User: The target is a Coenzyme Q-binding protein COQ10 START domain-containing protein from Armatimonadota bacterium.

Target sequence: MPKVESSIIIKGDIDKVFECARDIERFPEYMPDVKEVTVLERDGDRVVSEWTAYIPDFKMTVKWVEEDIWNKDAYTCEFKLIKGDYAAYSGKWTFSKVEDGTKFDSVVEYEYEVPLIGSLIKGLVQRKVQENVDQILIGVKRRVEESS

Starting minibinder: GRRMIRRLRPLKRYVANELQKNENAHDLTQEMLDEAEARDGPNSRAARILREILEQLLEKIMDLIGRWFRVNRMLREAIEEAEEEDGGGDDDDN

Where do they meet?

Advisor: Binder helix 1 lies against target G118 to I121, where a loop becomes a helix. Binder helix 2 runs across target L124, F58, M60 and Y112 toward D85. All structures and outcomes here are computed predictions, with no measured affinities behind them.

User: What does I49A/W68A/N72Q do?

Advisor: Predicted binding is improved, making this the best design so far. On helix 2, Q72 hydrogen-bonds to target E113 and packs against E113 and V114, plausibly because it reaches farther than asparagine. A68 still touches target V114, while position 49 stays outside the interface.

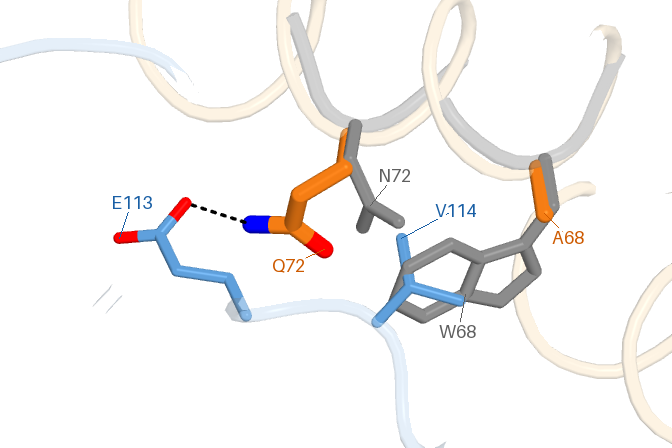
W68A and N72Q beside target E113 and V114, with old side chains gray, new ones orange and target residues blue. In every panel, a dashed line is a polar contact in that particular model; the text goes by what most predictions agree on, which may be fewer bonds.

User: And adding A16L/M62Q/F69L/R70Y?

Advisor: The calculation favors it, so these edits carry forward. L16 gives helix 1 a nonpolar contact with target P115. Y70 packs against target M60, whereas arginine bonded to the K59 backbone. L69 keeps target M60 and Y112 but releases V114, and Q62 keeps D57 and F58. No edit can be credited alone.

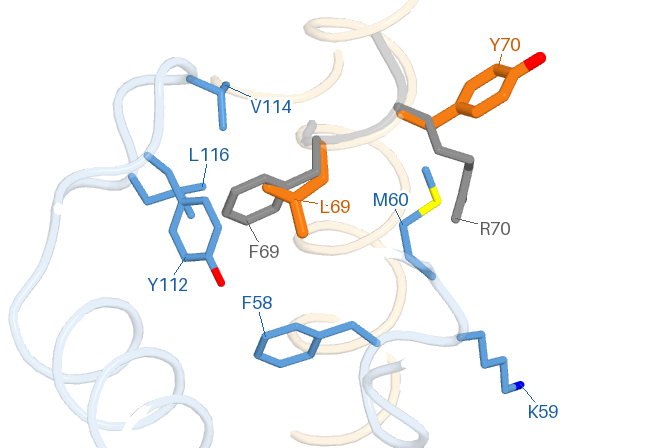
F69L and R70Y near target K59, M60, Y112 and V114.

User: How does L19V/Q62K/Y70V fare?

Advisor: Predicted binding is sharply reduced. The valines seem too short: V19 loses target I121, and V70 loses M60. K62 retains its neighbors, but binder E23 trades its backbone bonds to target S119 and L120 for one to G118.

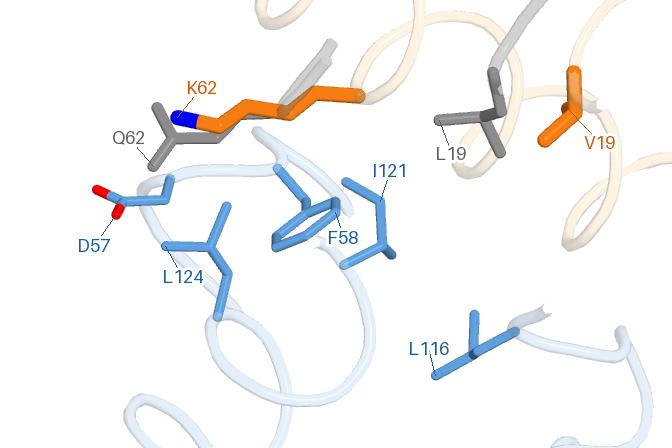
Q62K and L19V with target D57, F58 and I121.

User: What about E23M/I61T/I65K?

Advisor: It is strongly disfavored, with no reliable placement on the target. Methionine cannot replicate E23's backbone hydrogen bonds, and lysine brings charge where I65 meets hydrophobic target F58, I121 and V125. Either could be costly; binder I61 was only peripheral.

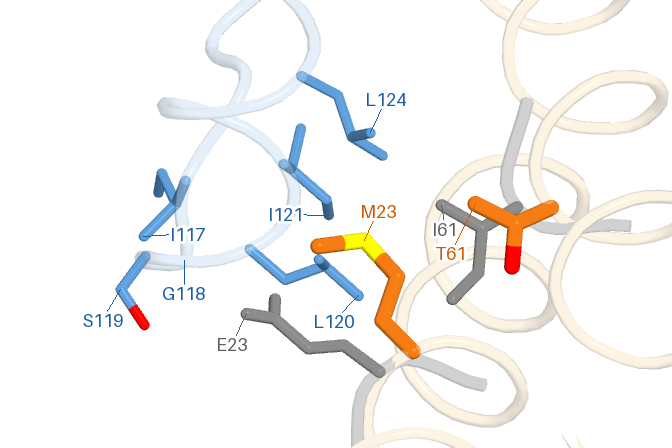
E23M and I61T, overlaid on the earlier pose, near target I117 to I121 and L124.

User: What happens with K12S/E23R/Q72N?

Advisor: The modelled interface deteriorates badly. R23 bonds to the backbone of target I117 instead of S119 and L120. Those residues begin a helix, whose exposed NH groups should suit a carboxylate better than arginine. N72 bonds to target E113, but binder R76 loses its salt bridge there. Position 12 gives up only glancing contact.

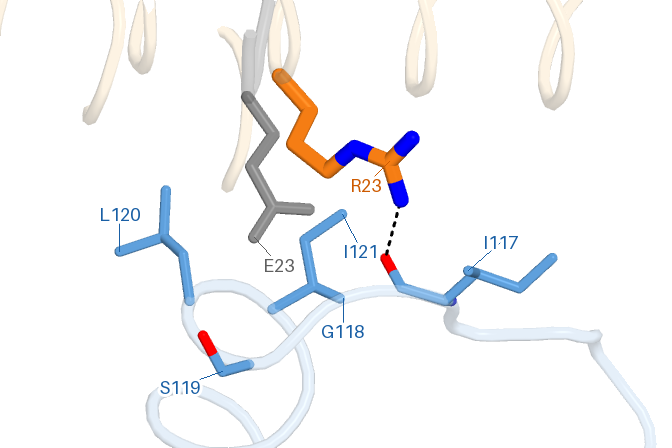
E23R beside target I117 to I121.

User: And L19I/L58A/D63N/R76V?

Advisor: This is predicted to impair binding greatly. Valine forfeits R76's salt bridges to target D85 and E113 and its backbone bond to G84, probably an important polar anchor. Binder A58 no longer reaches target L124. I19 keeps target I121, and N63 only grazes the surface.

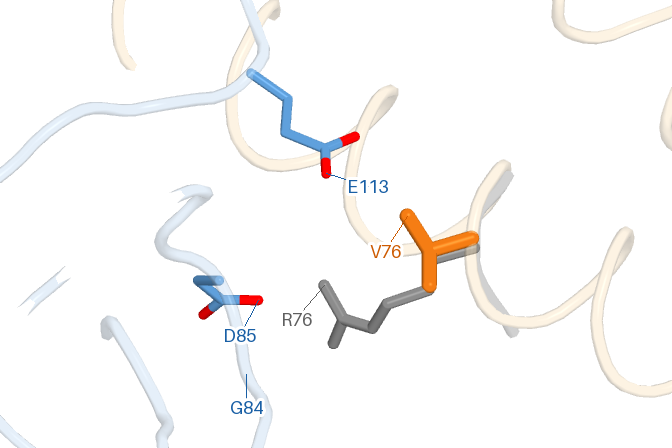
R76V with target G84, D85 and E113.

User: What comes of Q62F/D63E/L69G?

Advisor: Predicted binding is reduced. Glycine removes the side chain that packed against target M60 and Y112, and may loosen helix 2. Binder F62 gains target L124, but binder L58 loses it. E63 makes no lasting contact.

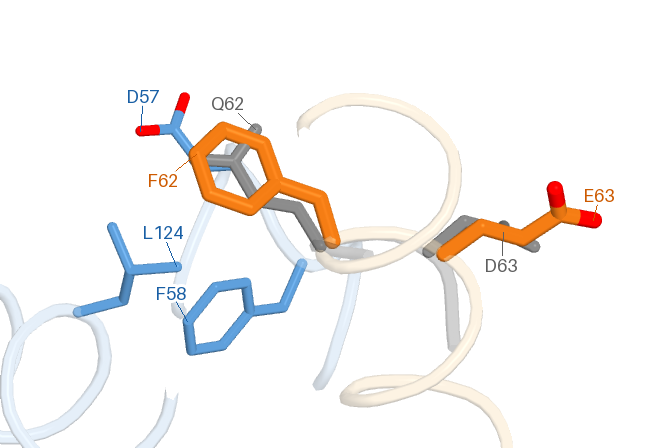
Q62F and D63E near target D57, F58 and L124.

User: How about L16E/D63P/Q72R?

Advisor: The calculation strongly disfavors it. R72 forms a salt bridge with target E113, but binder R76 loses its own, and R73 loses a bond to target T61. E16 only brushes target P115, and proline at 63 may distort helix 2.

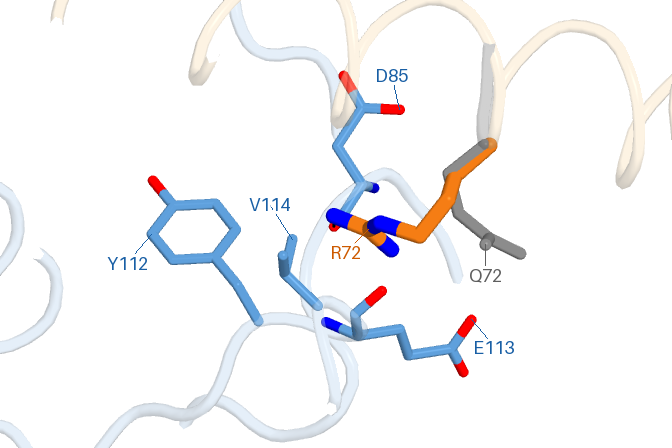
Q72R among target D85, Y112, E113 and V114.

User: What does P10A/H26Y/L69F/A82V give?

Advisor: The modelled interface deteriorates. F69 adds target L116, but neighboring binder Y70 loses M60, suggesting that the larger ring has a cost. Y26 meets target L120 as histidine did, and positions 10 and 82 stay clear of the target.

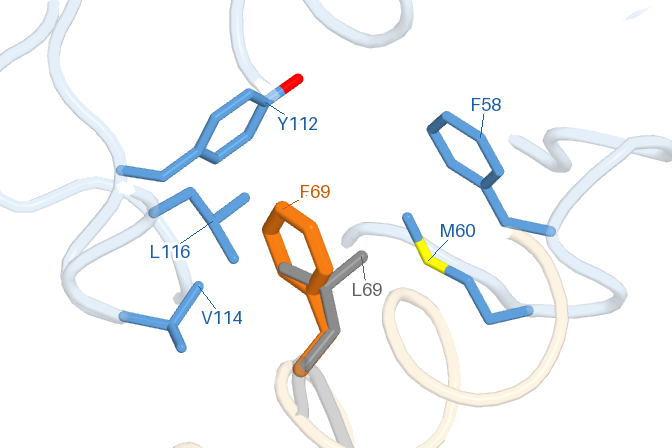
L69F with target M60, Y112 and L116.

User: And H26Y/D27W/D90V?

Advisor: This is predicted to improve binding and becomes the best design so far. Where aspartate made no steady contact, W27 joins Y26 against target L120, plausibly shielding that leucine from water. Binder E23 gains a backbone bond to target I121. V90, in a loop, stays off the target.

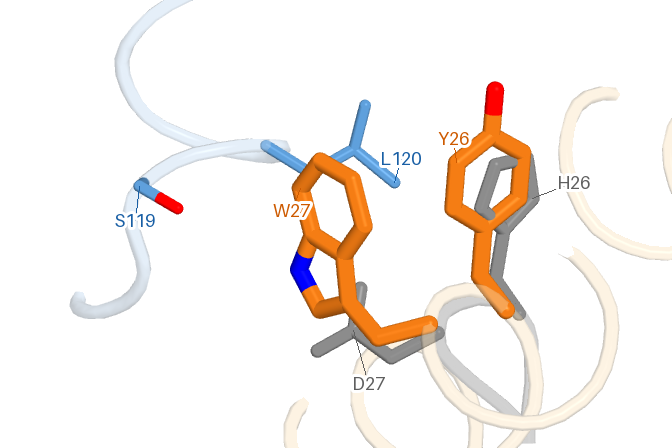
H26Y and D27W beside target S119 and L120.

User: What follows from L19I/Q62K/Y70V/Q72Y?

Advisor: Predicted binding falls steeply. I19 loses target I121, K62 loses D57, and binder I65 lets go of L124 and V125. V70 keeps target M60 and Y72 adds P115, apparently too little to offset the thinner hydrophobic packing.

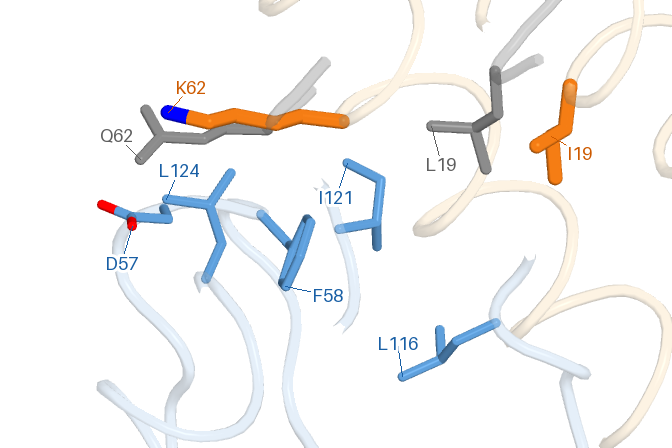
Q62K and L19I with target D57, F58, I121 and L124.

User: How does E23K/L69Y/Y70F/R73E do?

Advisor: It is heavily disfavored, and the complex cannot be modelled with confidence. The charge reversals are likely culprits: lysine is ill suited to the target's backbone NH groups, and glutamate at 73 could repel target D85. The aromatic edits cannot be judged separately.

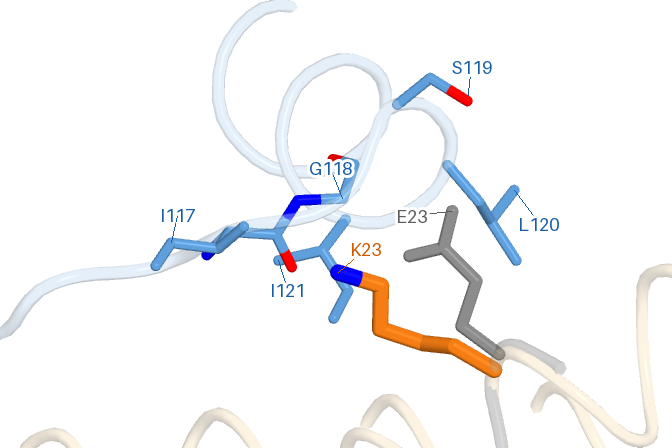
E23K, overlaid on the earlier pose, beside target I117 to I121.

User: What about K12F/E23D/I61M/I65E?

Advisor: Predicted binding is greatly reduced, with no dependable binding geometry. Aspartate keeps E23's charge but shortens its reach, while E65 would bury a charge among target F58, I121, L124 and V125. Binder positions 12 and 61 previously only skimmed the target.

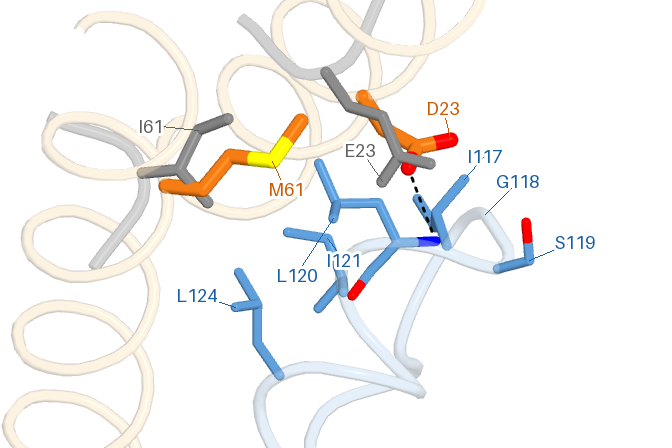
E23D and I61M near target I117 to I121 and L124.

User: And I5V/L16M/W27N/L69F?

Advisor: The calculation disfavors it. N27 gives up target L120, and binder E23 loses its bond to I121. F69 gains target V114, while Y70 again loses M60 and I65 loses L124. M16 preserves leucine's contacts, and position 5 has none.

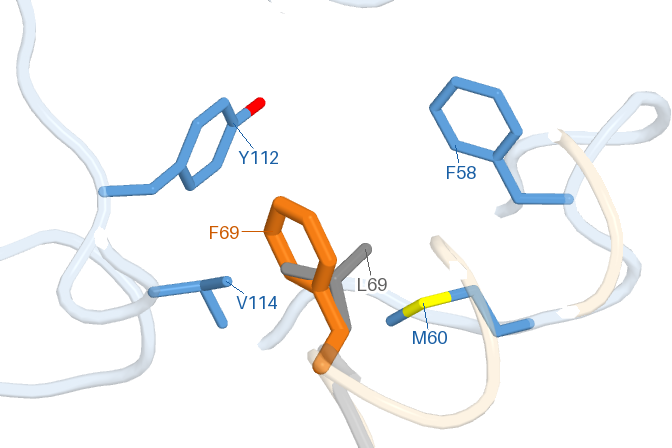
L69F with target F58, M60, Y112 and V114.

User: What does L19M/A68F/L69F/R73Q do?

Advisor: The modelled interface deteriorates markedly. Neutral, shorter Q73 loses arginine's hydrogen bonds to target T61 and salt bridge with D85, likely a major cost. F68 and F69 pack against target V114, and M19 keeps I121, but binder L16 and Y70 come away from P115 and M60.

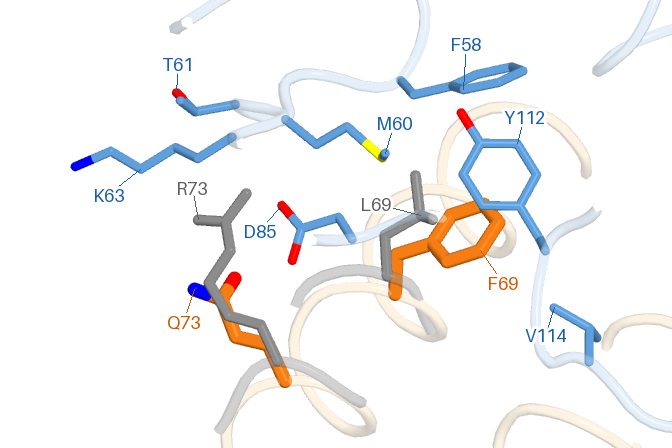
L69F and R73Q near target M60, T61, K63, D85 and V114.

User: How does E23D/L69P/R73K fare?

Advisor: It is predicted to impair binding severely. D23 retains only the backbone bond to target L120. K73 makes no stable contact, so positive charge alone seems insufficient. P69 loses target M60 and may bend helix 2, and binder R76 leaves target G84.

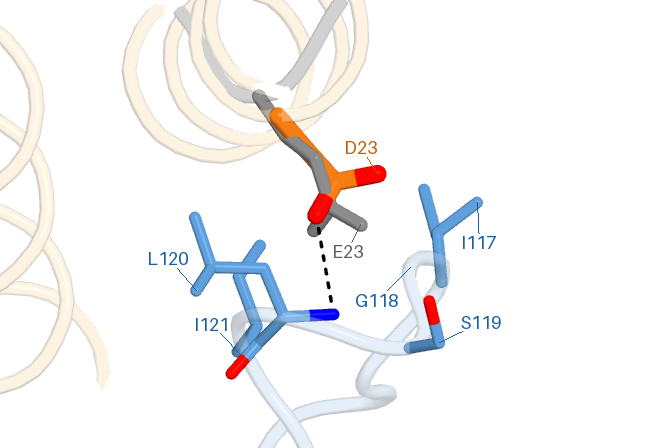
E23D beside target I117 to I121.

User: And K12I/E23A/R76M?

Advisor: Predicted binding is much reduced, and the binder's position is uncertain. A23 cannot cap the target helix, and M76 cannot form salt bridges with target D85 and E113, so both ends of the interface presumably loosen. K12 made only marginal contact.

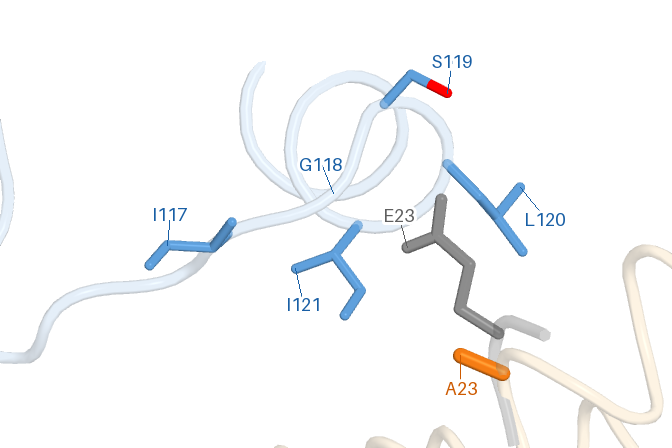
E23A, overlaid on the earlier pose, beside target I117 to I121.

User: What happens with W27N/E52R/L69F?

Advisor: It is disfavored. N27 loses target L120, and position 52 stays outside the interface. F69 adds target V114 and L116, but binder E23, I65 and Y70 again lose their links to I121, L124 and M60, respectively.

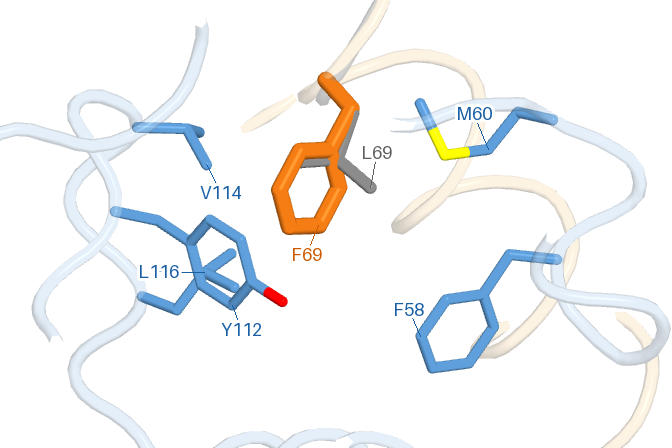
L69F among target M60, Y112, V114 and L116.

User: Which design is best overall?

Advisor: The one combining I49A/W68A/N72Q, A16L/M62Q/F69L/R70Y and H26Y/D27W/D90V. Its predicted binding is greatly improved over the start, and its interface is modelled confidently.

Final sequence: GRRMIRRLRPLKRYVLNELQKNENAYWLTQEMLDEAEARDGPNSRAARALREILEQLLEKIQDLIGRALYVQRMLREAIEEAEEEDGGGVDDDN

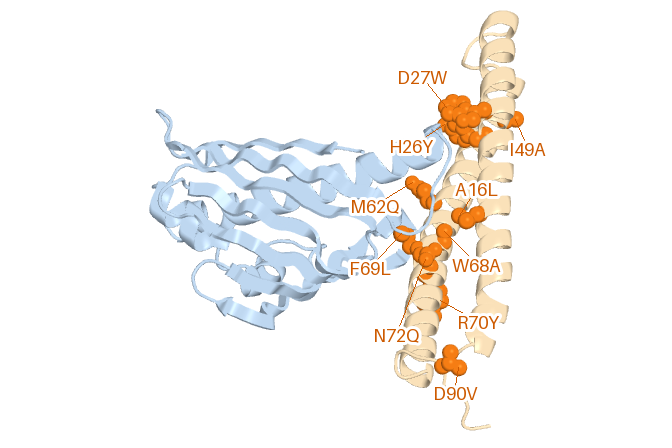
The whole final complex, with the target pale blue, the binder pale orange and changed side chains as orange spheres.

User: What does this target want from a binder?

Advisor: The predictions favor a hydrophobic center between polar anchors, though the edits came in groups, so individual roles are inferred. At one end, binder E23 caps the target helix at S119 to I121, with aromatic Y26 and W27 against L120. At the other, binder R73 and R76 engage target T61, G84, D85 and E113, while Q72 lies against E113 and V114.

In between, the calculation favors aliphatic binder side chains: L16 on target P115, L19 on I121, L58 on L124, I65 on F58 and its hydrophobic neighbors, and L69 on M60 and Y112. Binder Y70 adds a ring against target M60.

It disfavors designs that replace binder E23, R73 or R76, even where the charge is kept, or that put charge at 65, proline in helix 2 or smaller side chains at 19, 27 or 58. At binder position 69, leucine appears preferable to both glycine and phenylalanine.